# Changing an antibody Fv against Burkholderia ambifaria acylphosphatase

The starting design was an antibody Fv modelled against a helix and the neighbouring strands of acylphosphatase from Burkholderia ambifaria.

Target: MSRNELDERIETYYVRVRGVVQGVGFRHATVREAHALKLRGWVANLEDGSVEAMIQGPGAQIDRMLAWLRHGPPAARVTEVTFEERLIERRFDRFQQQ

Starting design: VH: QVQLQESGPGLVKPSETLSLTCTVSGFSVSSYDSHWVRQAPGKGLEWLGVIDYDGNTYYNTPFTSRLTISVDTSKNQFSLKLSSVTAADTAVYYCARTRISRLMHWGQGTLVTVSS VL: EIVLTQSPDFQSVTPKEKVTITCRASQSVDQLLHWYQQKPDQSPKLLIKHINKLESGIPSRFSGSGSGTDFTLTINSLEAEDAATYYCQQGLNPPLTFGQGTKLEIK

The two are predicted to dock like this:
């Protein structure tokens, strides 16, 4: 079964993670998880204490990343994850901390 | 072109094991979570359980002692076994695939009747 | 377990009317609240995902709204083919749960 017979459409999601999520290694862990899933995009802290991310890749990997973000690294306490699909043509070539 | 199709016996005797298979195409069972849902005649939808892409299972509480969900990646199939059935297990059984917590793709359903 | 309670259980409606169906969750489900339509002898069909995002191919007379624990499905100007049973579903935590369903019939 070729990859073209599977869902290979590239999707992009903007994600916001709230809770005790800064100062707990969240961004570093997010980069590691995204690399393991071969996702592209970025992750950053916001002034209100939340974390935001842009994640881009196949639907299966997007679903796995969103599930991971609900827990984060062991030191985090995630209370809410919100997300929105972005219909963009831009392709990220890596996943990096901002 | 994502498709799921349930198959298995439509009639099962009380106390025996209900066994169904979902054959999928357009995706690999090893890539997504695979779910079973049922609907008794005239009733609402009841989630039975899931097998995730790593092979871990979660079963709805009433079924934890009787339900087994398994996957056969070489045949691109996943399966349901429900032991010790009674008339209360008569239902249409659906297999389904999740996208971001929603059951986006469903099989057409197969009626299983539990009767002597 | 997150319990979803729909209202009403049943509604007899006239074509062109606006129809509102509510779903109340026993705890917050964030944005992971979805709506399905099921016609007799058919599989459920996803209508609205993530509270208010129409699934591709679904007519614009369908809309969703709400937040937290209180959600609404609206059919603005009902058509005859909309006679069906409608379910809400939460996907935040296993077990995944559905509302009990709302059956719409055409007068």
């Amino acid at each position: 079964m070729s990859r073209n017979e599977l869902d290979e459409r590239i999707e992009t999601y903007y994600v916001r993670v709230r809770g005790v999520v800064q100062g707990v290694g969240f961004r570093h862990a997010t980069v590691r998880e995204a690399h393991a899933l071969k996702l592209r995009g970025w992750v950053a802290n916001l002034e209100d204490g939340s974390v935001e991310a842009m994640i881009q890749g196949p639907g299966a990997q997007i679903d796995r990343m969103l599930a991971w973000l609900r827990h984060g690294p062991p030191a985090a306490r995630v209370t809410e994850v919100t997300f929105e699909e972005r219909l963009i043509e831009r392709r990220f070539d890596r996943f990096q901390q901002q | 072109q994502v498709q799921l199709q349930e198959s298995g016996p439509g009639l099962v005797k009380p106390s025996e094991t209900l066994s169904l298979t979902c054959t999928v195409s357009g995706f690999s069972v090893s890539s997504y979570d695979s779910h079973w849902v049922r609907q008794a005649p005239g009733k609402g939808l009841e989630w039975l359980g899931v097998i995730d892409y790593d092979g871990n299972t979660y079963y709805n509480t009433p079924f934890t002692s009787r339900l087994t969900i398994s996957v056969d990646t070489s045949k691109n199939q996943f399966s349901l076994k429900l032991s010790s059935v009674t008339a209360a297990d008569t239902a249409v059984y659906y297999c389904a695939r999740t996208r971001i917590s929603r059951l986006m793709h469903w099989g057409q359903g197969t009626l299983v009747t539990v009767s002597s | 377990e997150i319990v979803l309670t729909q209202s009403p259980d049943f509604q007899s409606v006239t074509p062109k009317e606006k129809v509102t169906i509510t779903c109340r969750a026993s705890q917050s489900v964030d944005q992971l609240l979805h709506w399905y339509q099921q016609k007799p002898d058919q599989s459920p069909k996803l209508l609205i995902k993530h509270i208010n995002k129409l699934e591709s191919g679904i007519p614009s007379r369908f809309s969703g709204s709400g937040s937290g624990t209180d959600f609404t499905l609206t059919i603005n100007s009902l058509e005859a083919e909309d006679a069906a049973t409608y379910y809400c579903q939460q996907g935040l935590n296993p077990p995944l749960t559905f509302g009990q369903g709302t059956k719409l019939e055409i007068k």

All structures and effects were computed by predicting and comparing interfaces, and none was measured. Binder residues carry H: for the heavy chain or L: for the light chain, while target residues have no prefix. Numbering is sequential along each chain.

In CDR-H3, H:R99 formed salt bridges with E11 and D63, while H:I100 nestled against Y13, L66 and F83 and hydrogen-bonded to D63 through its backbone. H:S31, H:Y32 and H:Y53 met the helical residues G59, A60 and R64. The light chain gathered L:Q31, L:L32 and L:H50 around the strand residue F83 and reached R70 with L:D30 and L:L92. This design was the first baseline.

## 1. H:S30->W and L:H50->M

The mutant combining H:S30->W and L:H50->M was expected to reduce affinity greatly and was dropped. H:S30 had grazed R64, and L:H50 had rested against F83, but the mutant could not be placed reliably on the target. Either the bulk of tryptophan or the loss of a ring beside F83 may have been responsible.

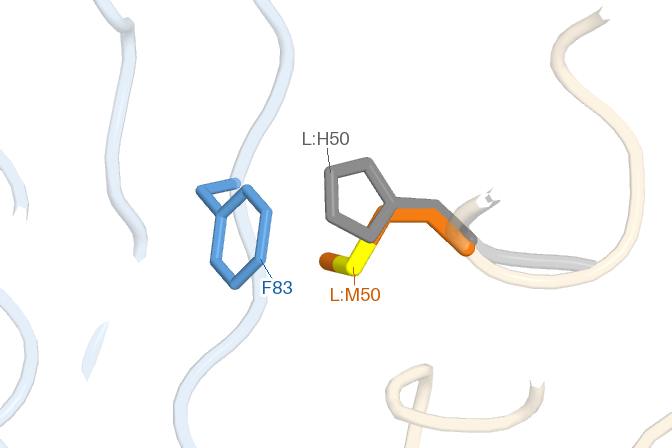
L:H50->M is overlaid beside F83, with the old side chain gray, the new one orange and target residues blue. In every panel, a dashed line is a polar contact in that particular model; the discussion ignores those that don't recur across predictions.

## 2. H:Y32->N and H:Y53->D

Together, H:Y32->N and H:Y53->D were expected to reduce affinity sharply, so the baseline stood. H:Y32 had covered G59 and A60 and hydrogen-bonded to the A60 backbone, while H:Y53 had leaned on R64. No dependable pose emerged. Short polar side chains probably could not replace these broad aromatic surfaces, although neither change was tested alone.

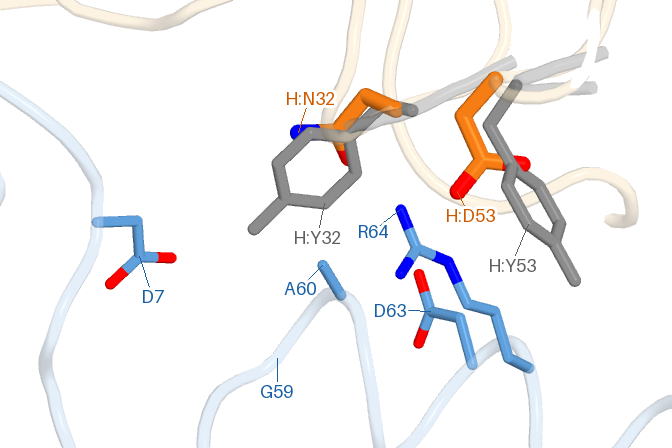
H:Y32->N and H:Y53->D are overlaid near G59, A60, D63 and R64.

## 3. H:F27->Y

The change H:F27->Y was expected to leave affinity about the same and was not adopted. This CDR-H1 position traded a faint contact with L6 for one with N4. Elsewhere, H:Y32 gained a hydrogen bond to E8 and L:L32 reached R70, without evident benefit.

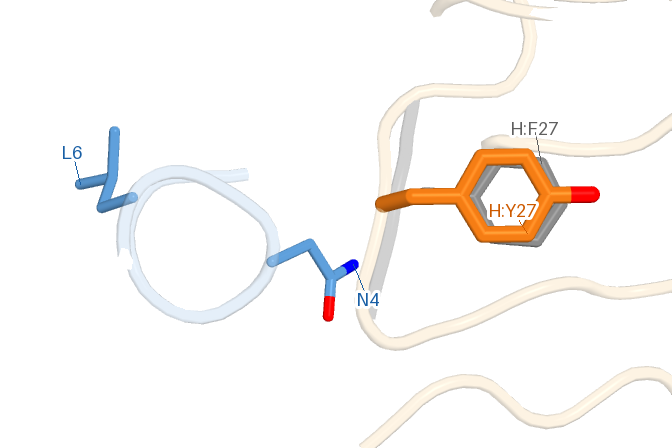
H:F27->Y is shown with N4 and L6.

## 4. H:T98->N and H:R99->H

With H:T98->N and H:R99->H, a large reduction in affinity was expected, and both were discarded. H:T98 had only brushed D63, whereas H:R99 had paired with both E11 and D63. The mutant's placement was uncertain. Histidine is shorter than arginine and mostly uncharged, so loss of the salt bridges was a plausible cause, though H:N98 could have contributed.

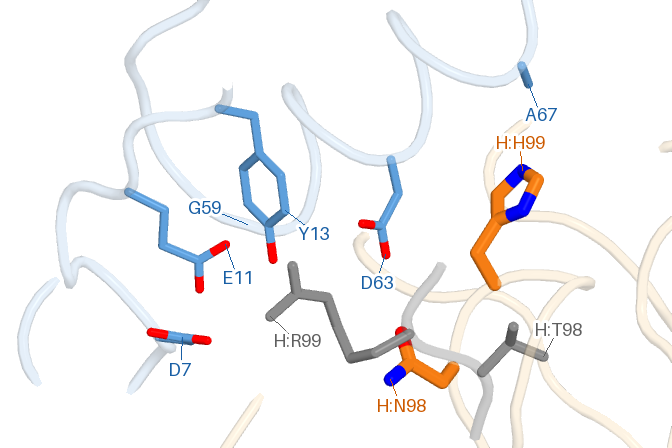
H:T98->N and H:R99->H are overlaid near E11, Y13, G59 and D63.

## 5. H:S31->G

On its own, H:S31->G was expected to reduce affinity greatly and was rejected. The serine had made a backbone hydrogen bond to R64, and the mutant had no trustworthy pose. Glycine retains the backbone groups needed for that bond, so the cost may have come from a more flexible CDR-H1.

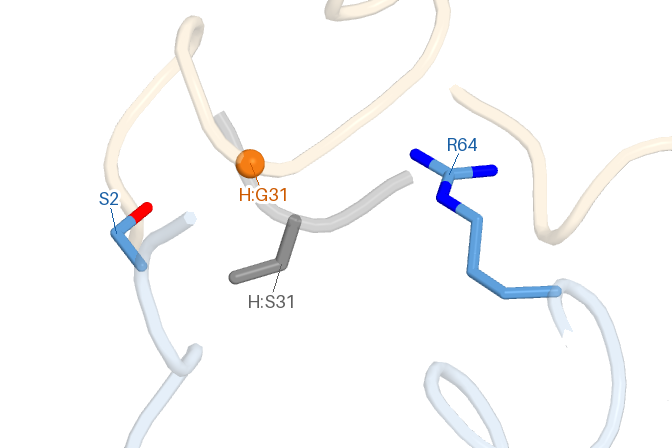
H:S31->G is shown with S2 and R64.

## 6. L:H50->F

Little difference in affinity was expected from L:H50->F, and the baseline was retained. Phenylalanine lay against F83 as histidine had, while the binder shifted and L:L32 picked up a contact with R70. Either ring appeared to suit this aromatic neighbour.

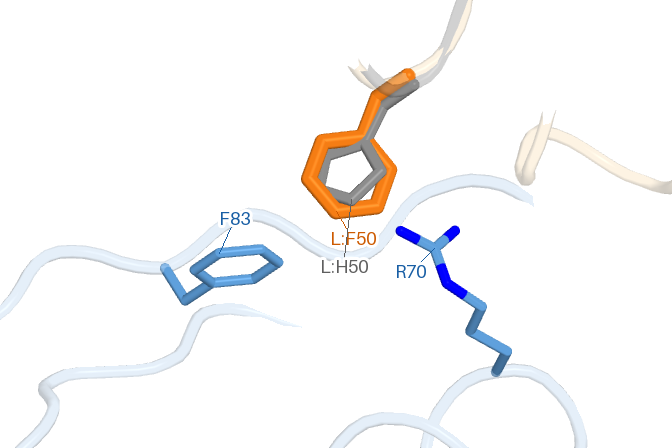
L:H50->F is shown with R70 and F83, the old binder superimposed on the new pose.

## 7. H:R102->Y

The change H:R102->Y was expected to enhance affinity, and this mutant became the baseline. Neither side chain made a consistent contact with the target, so contacts did not explain the gain. An indirect effect on the shape or charge of CDR-H3 was possible.

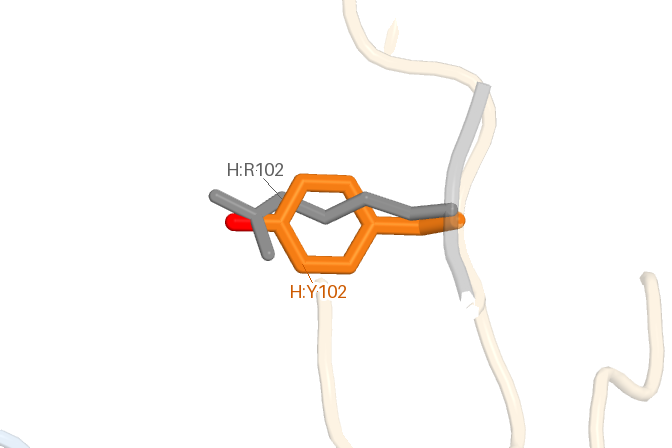
H:R102->Y is shown with no target residue near enough to draw.

## 8. H:F27->R and H:R97->P

Pairing H:F27->R with H:R97->P was expected to reduce affinity severely, and neither was kept. In the baseline, H:F27 had skimmed D7 and H:R97 had made no lasting target contact, yet the mutant could not be positioned with confidence. The damage may have been internal, since proline restricts the backbone and arginine is a poor substitute for a hydrophobic ring.

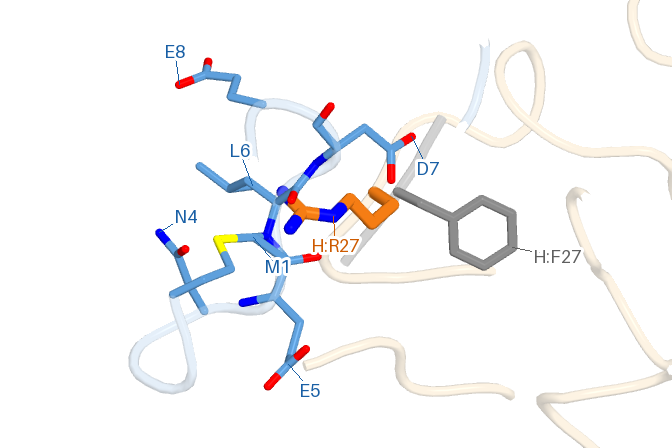
H:F27->R is overlaid near N4, E5, L6, D7 and E8.

## 9. L:D30->E and L:L92->F

The mutant carrying L:D30->E and L:L92->F was expected to leave affinity essentially unchanged and was set aside. L:D30 had formed a salt bridge with R70 while lying near the like-charged E80. Glutamate rested against E80 and lacked that bridge. In CDR-L3, phenylalanine took over leucine's contact with R70.

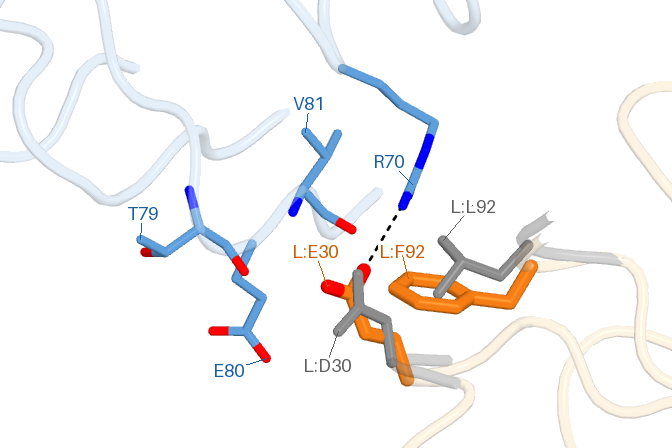
L:D30->E and L:L92->F are shown with R70, T79, E80 and V81.

## 10. L:Q31->Y and L:L32->D

A steep reduction in affinity was expected from L:Q31->Y with L:L32->D, so the baseline held. There, L:Q31 had lightly touched T82 and F83, and L:L32 had sat against F83. The mutant gave no reliable arrangement. A carboxylate beside a hydrophobic ring was a likely liability, but the tyrosine could not be cleared of blame.

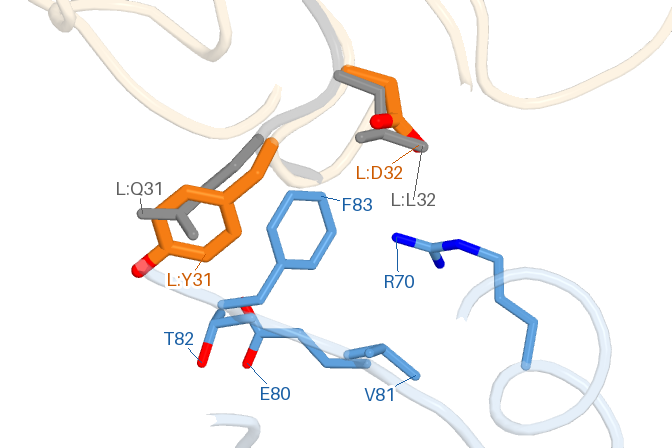
L:Q31->Y and L:L32->D are overlaid near R70, T82 and F83.

## 11. H:L103->I and L:D30->E

The combination of H:L103->I and L:D30->E was expected to enhance affinity, and both entered the baseline. This time L:E30 kept the salt bridge to R70 while also lying against E80, perhaps helped by its extra methylene group. Neither H:L103 nor H:I103 engaged the target steadily. Because the glutamate had brought no gain alongside L:F92 in mutant 9, its partner change may have mattered, and credit belonged to the pair.

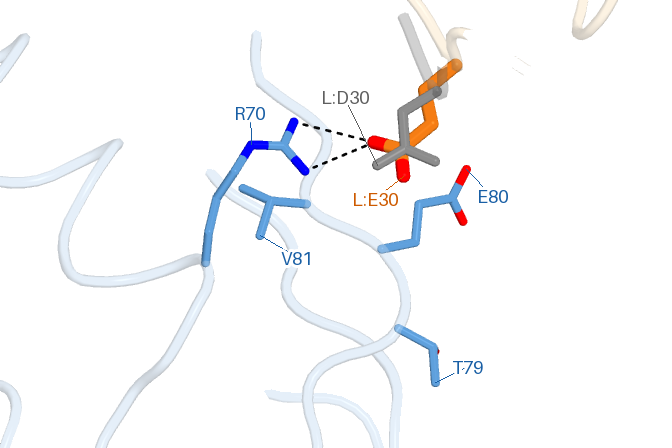
L:D30->E is shown with R70, T79, E80 and V81.

## 12. H:S31->D and L:L96->F

The changes H:S31->D and L:L96->F were expected to reduce affinity and were not carried forward. Aspartate settled against A60 and lacked serine's backbone hydrogen bond to R64. Despite its charge, it formed no salt bridge with that arginine. The lost bond may have explained the decline, although L:F96, which like leucine had no regular target contact, could have acted indirectly.

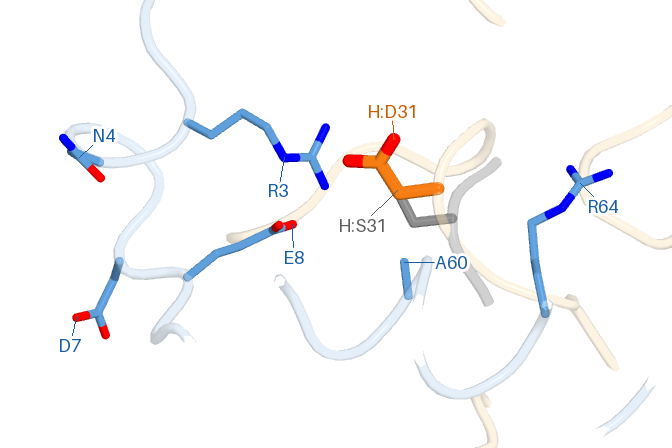
H:S31->D is shown with D7, E8, A60 and R64.

## 13. H:Y32->M

The single change H:Y32->M was expected to reduce affinity greatly, so tyrosine stayed. Methionine preserved neither the packing over G59 and A60 nor the hydrogen bond to the A60 backbone. The neighbouring bond from H:S31 to R64 also disappeared. Small residues leave a helix backbone accessible, which probably suited a flat ring bearing a hydroxyl.

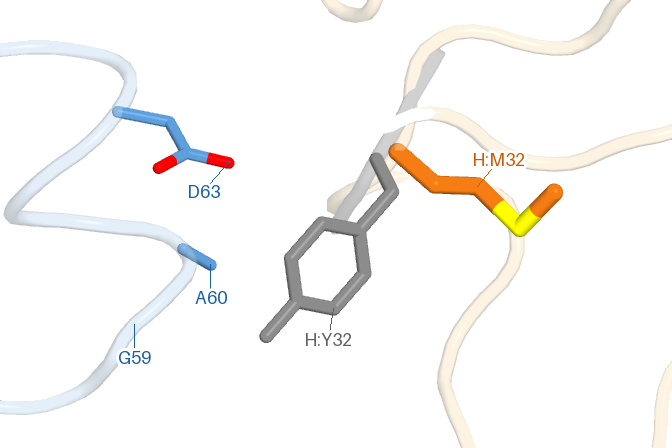
H:Y32->M is shown with G59, A60 and D63.

## 14. H:F27->Y and H:D52->N

Enhanced affinity was expected from H:F27->Y with H:D52->N, and the mutant became the baseline. H:Y27 lightly touched N4, E5 and L6, where phenylalanine had brushed only N4. H:S28 gained a backbone-to-backbone hydrogen bond with N4, while H:S30 lost a backbone bond to R64.

Neither H:D52 nor H:N52 in CDR-H2 held a target contact. The tyrosine alone had been neutral in mutant 3, so the gain may have depended on removing the aspartate's charge or on the changes adopted since.

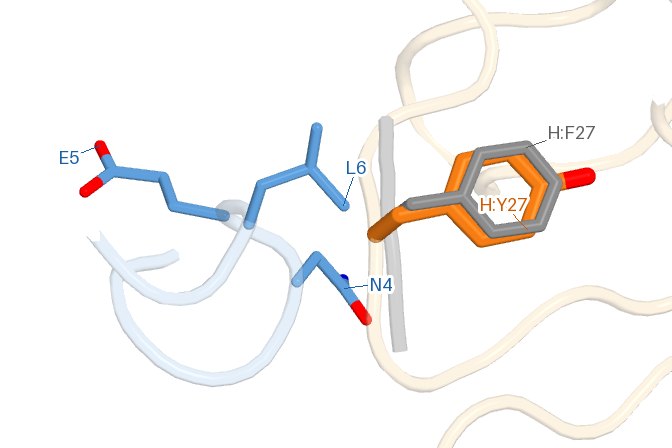
H:F27->Y is shown with N4, E5 and L6.

## 15. H:S30->Y and L:Q31->Y

Introducing H:S30->Y and L:Q31->Y was expected to reduce affinity sharply, and the baseline remained. H:Y30 lost serine's faint contact with R64. L:Q31 had lain against F83 and bonded to its backbone, whereas L:Y31 packed against and hydrogen-bonded to R70.

The binder shifted, gaining hydrogen bonds from H:S31 to A60 and H:Y32 to E11, plus a salt bridge from H:D33 to R64. These apparently did not compensate for the lost bonds from H:S28 to N4, H:S31 to R64 and H:Y32 to A60.

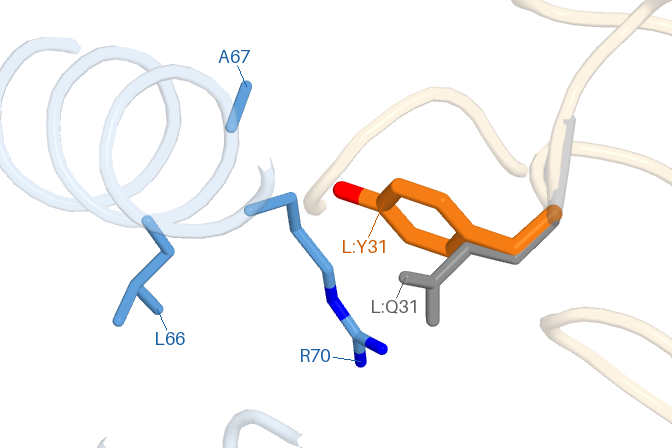
L:Q31->Y is shown with L66, A67 and R70, the old binder superimposed on the new pose.

## 16. H:Y53->W and H:R99->K

The mutant bearing H:Y53->W and H:R99->K was expected to reduce affinity greatly and was discarded. H:Y53 had rested on R64 and H:R99 had bridged E11 and D63, but no convincing pose remained. Lysine keeps the charge yet lacks the broad guanidinium group that may have been needed to span both acids. The larger tryptophan could also have crowded R64.

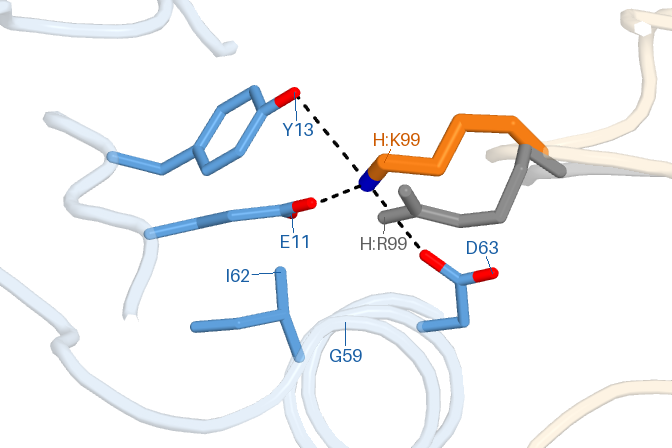
H:R99->K is shown with E11, Y13, G59, I62 and D63.

## 17. H:T98->N and H:Y102->K

Together, H:T98->N and H:Y102->K were expected to reduce affinity severely, leaving the baseline in place. Asparagine grazed D63 as threonine had, and lysine, like tyrosine, had no stable target contact. Elsewhere, the bond from H:S28 to N4 was lost. The local contacts did not explain so large a drop. Restoring a positive charge may have undone the gain of mutant 7, but H:N98 had also featured in the unfavorable mutant 4.

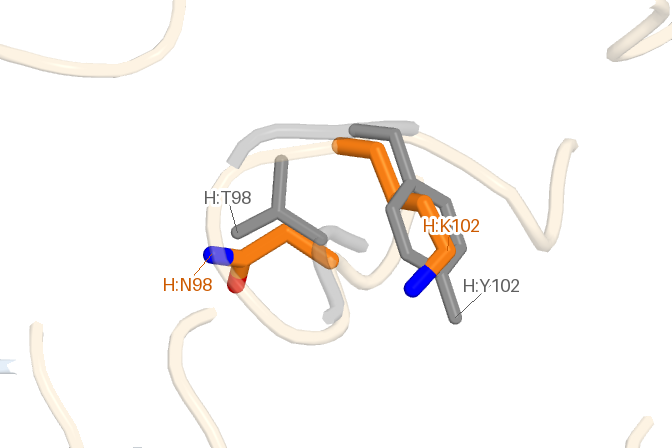
H:T98->N and H:Y102->K are shown with no target residue near enough to draw.

## The final design and the target's preferences

The best design was mutant 14: VH: QVQLQESGPGLVKPSETLSLTCTVSGYSVSSYDSHWVRQAPGKGLEWLGVINYDGNTYYNTPFTSRLTISVDTSKNQFSLKLSSVTAADTAVYYCARTRISYIMHWGQGTLVTVSS VL: EIVLTQSPDFQSVTPKEKVTITCRASQSVEQLLHWYQQKPDQSPKLLIKHINKLESGIPSRFSGSGSGTDFTLTINSLEAEDAATYYCQQGLNPPLTFGQGTKLEIK

It carried H:F27->Y, H:D52->N, H:R102->Y, H:L103->I and L:D30->E, which together were expected to enhance affinity greatly over the start. Its confidently predicted interface retained the original core and included H:S28 and framework H:N76 against N4, along with a salt bridge from L:K53 to E84.

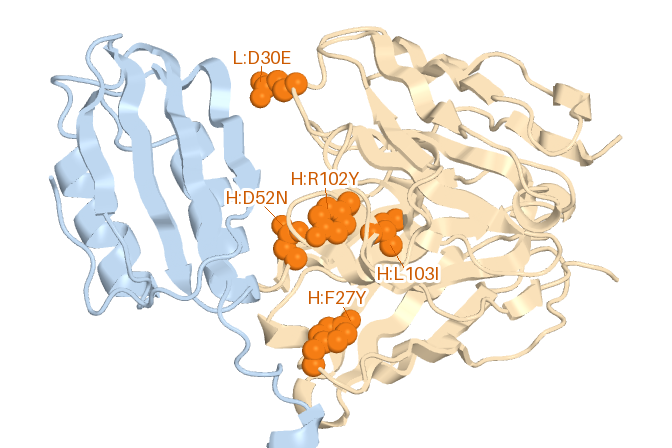
The final complex is shown with the target pale blue, the binder pale orange and side chains that differ from the start as orange spheres.

The predictions favored a core of H:R99 spanning E11 and D63, the aromatic H:Y32 over G59 and A60, and H:S31 bonding to R64 through its backbone. Single changes supported the last two most directly. H:Y53 was changed only in pairs, both unfavorable, and the hydrophobic H:I100 against Y13, L66 and F83 was never varied.

On the light chain, the favored designs surrounded F83 with the backbone-bonding L:Q31, the nonpolar L:L32 and a ring such as L:H50, and offered R70 the acidic L:E30. At or beyond the edge of the interface, the predictions favored H:Y102 on its own, H:I103 together with L:E30, and H:Y27 together with H:N52.

They argued against glycine at H:S31 and methionine at H:Y32. On the less direct evidence of paired changes, they also discouraged replacing H:R99, putting bulky rings at H:S30 or L:Q31, adding charge at H:F27, H:S31, H:Y102 or L:L32, and disturbing the base of CDR-H3 with H:P97 or H:N98.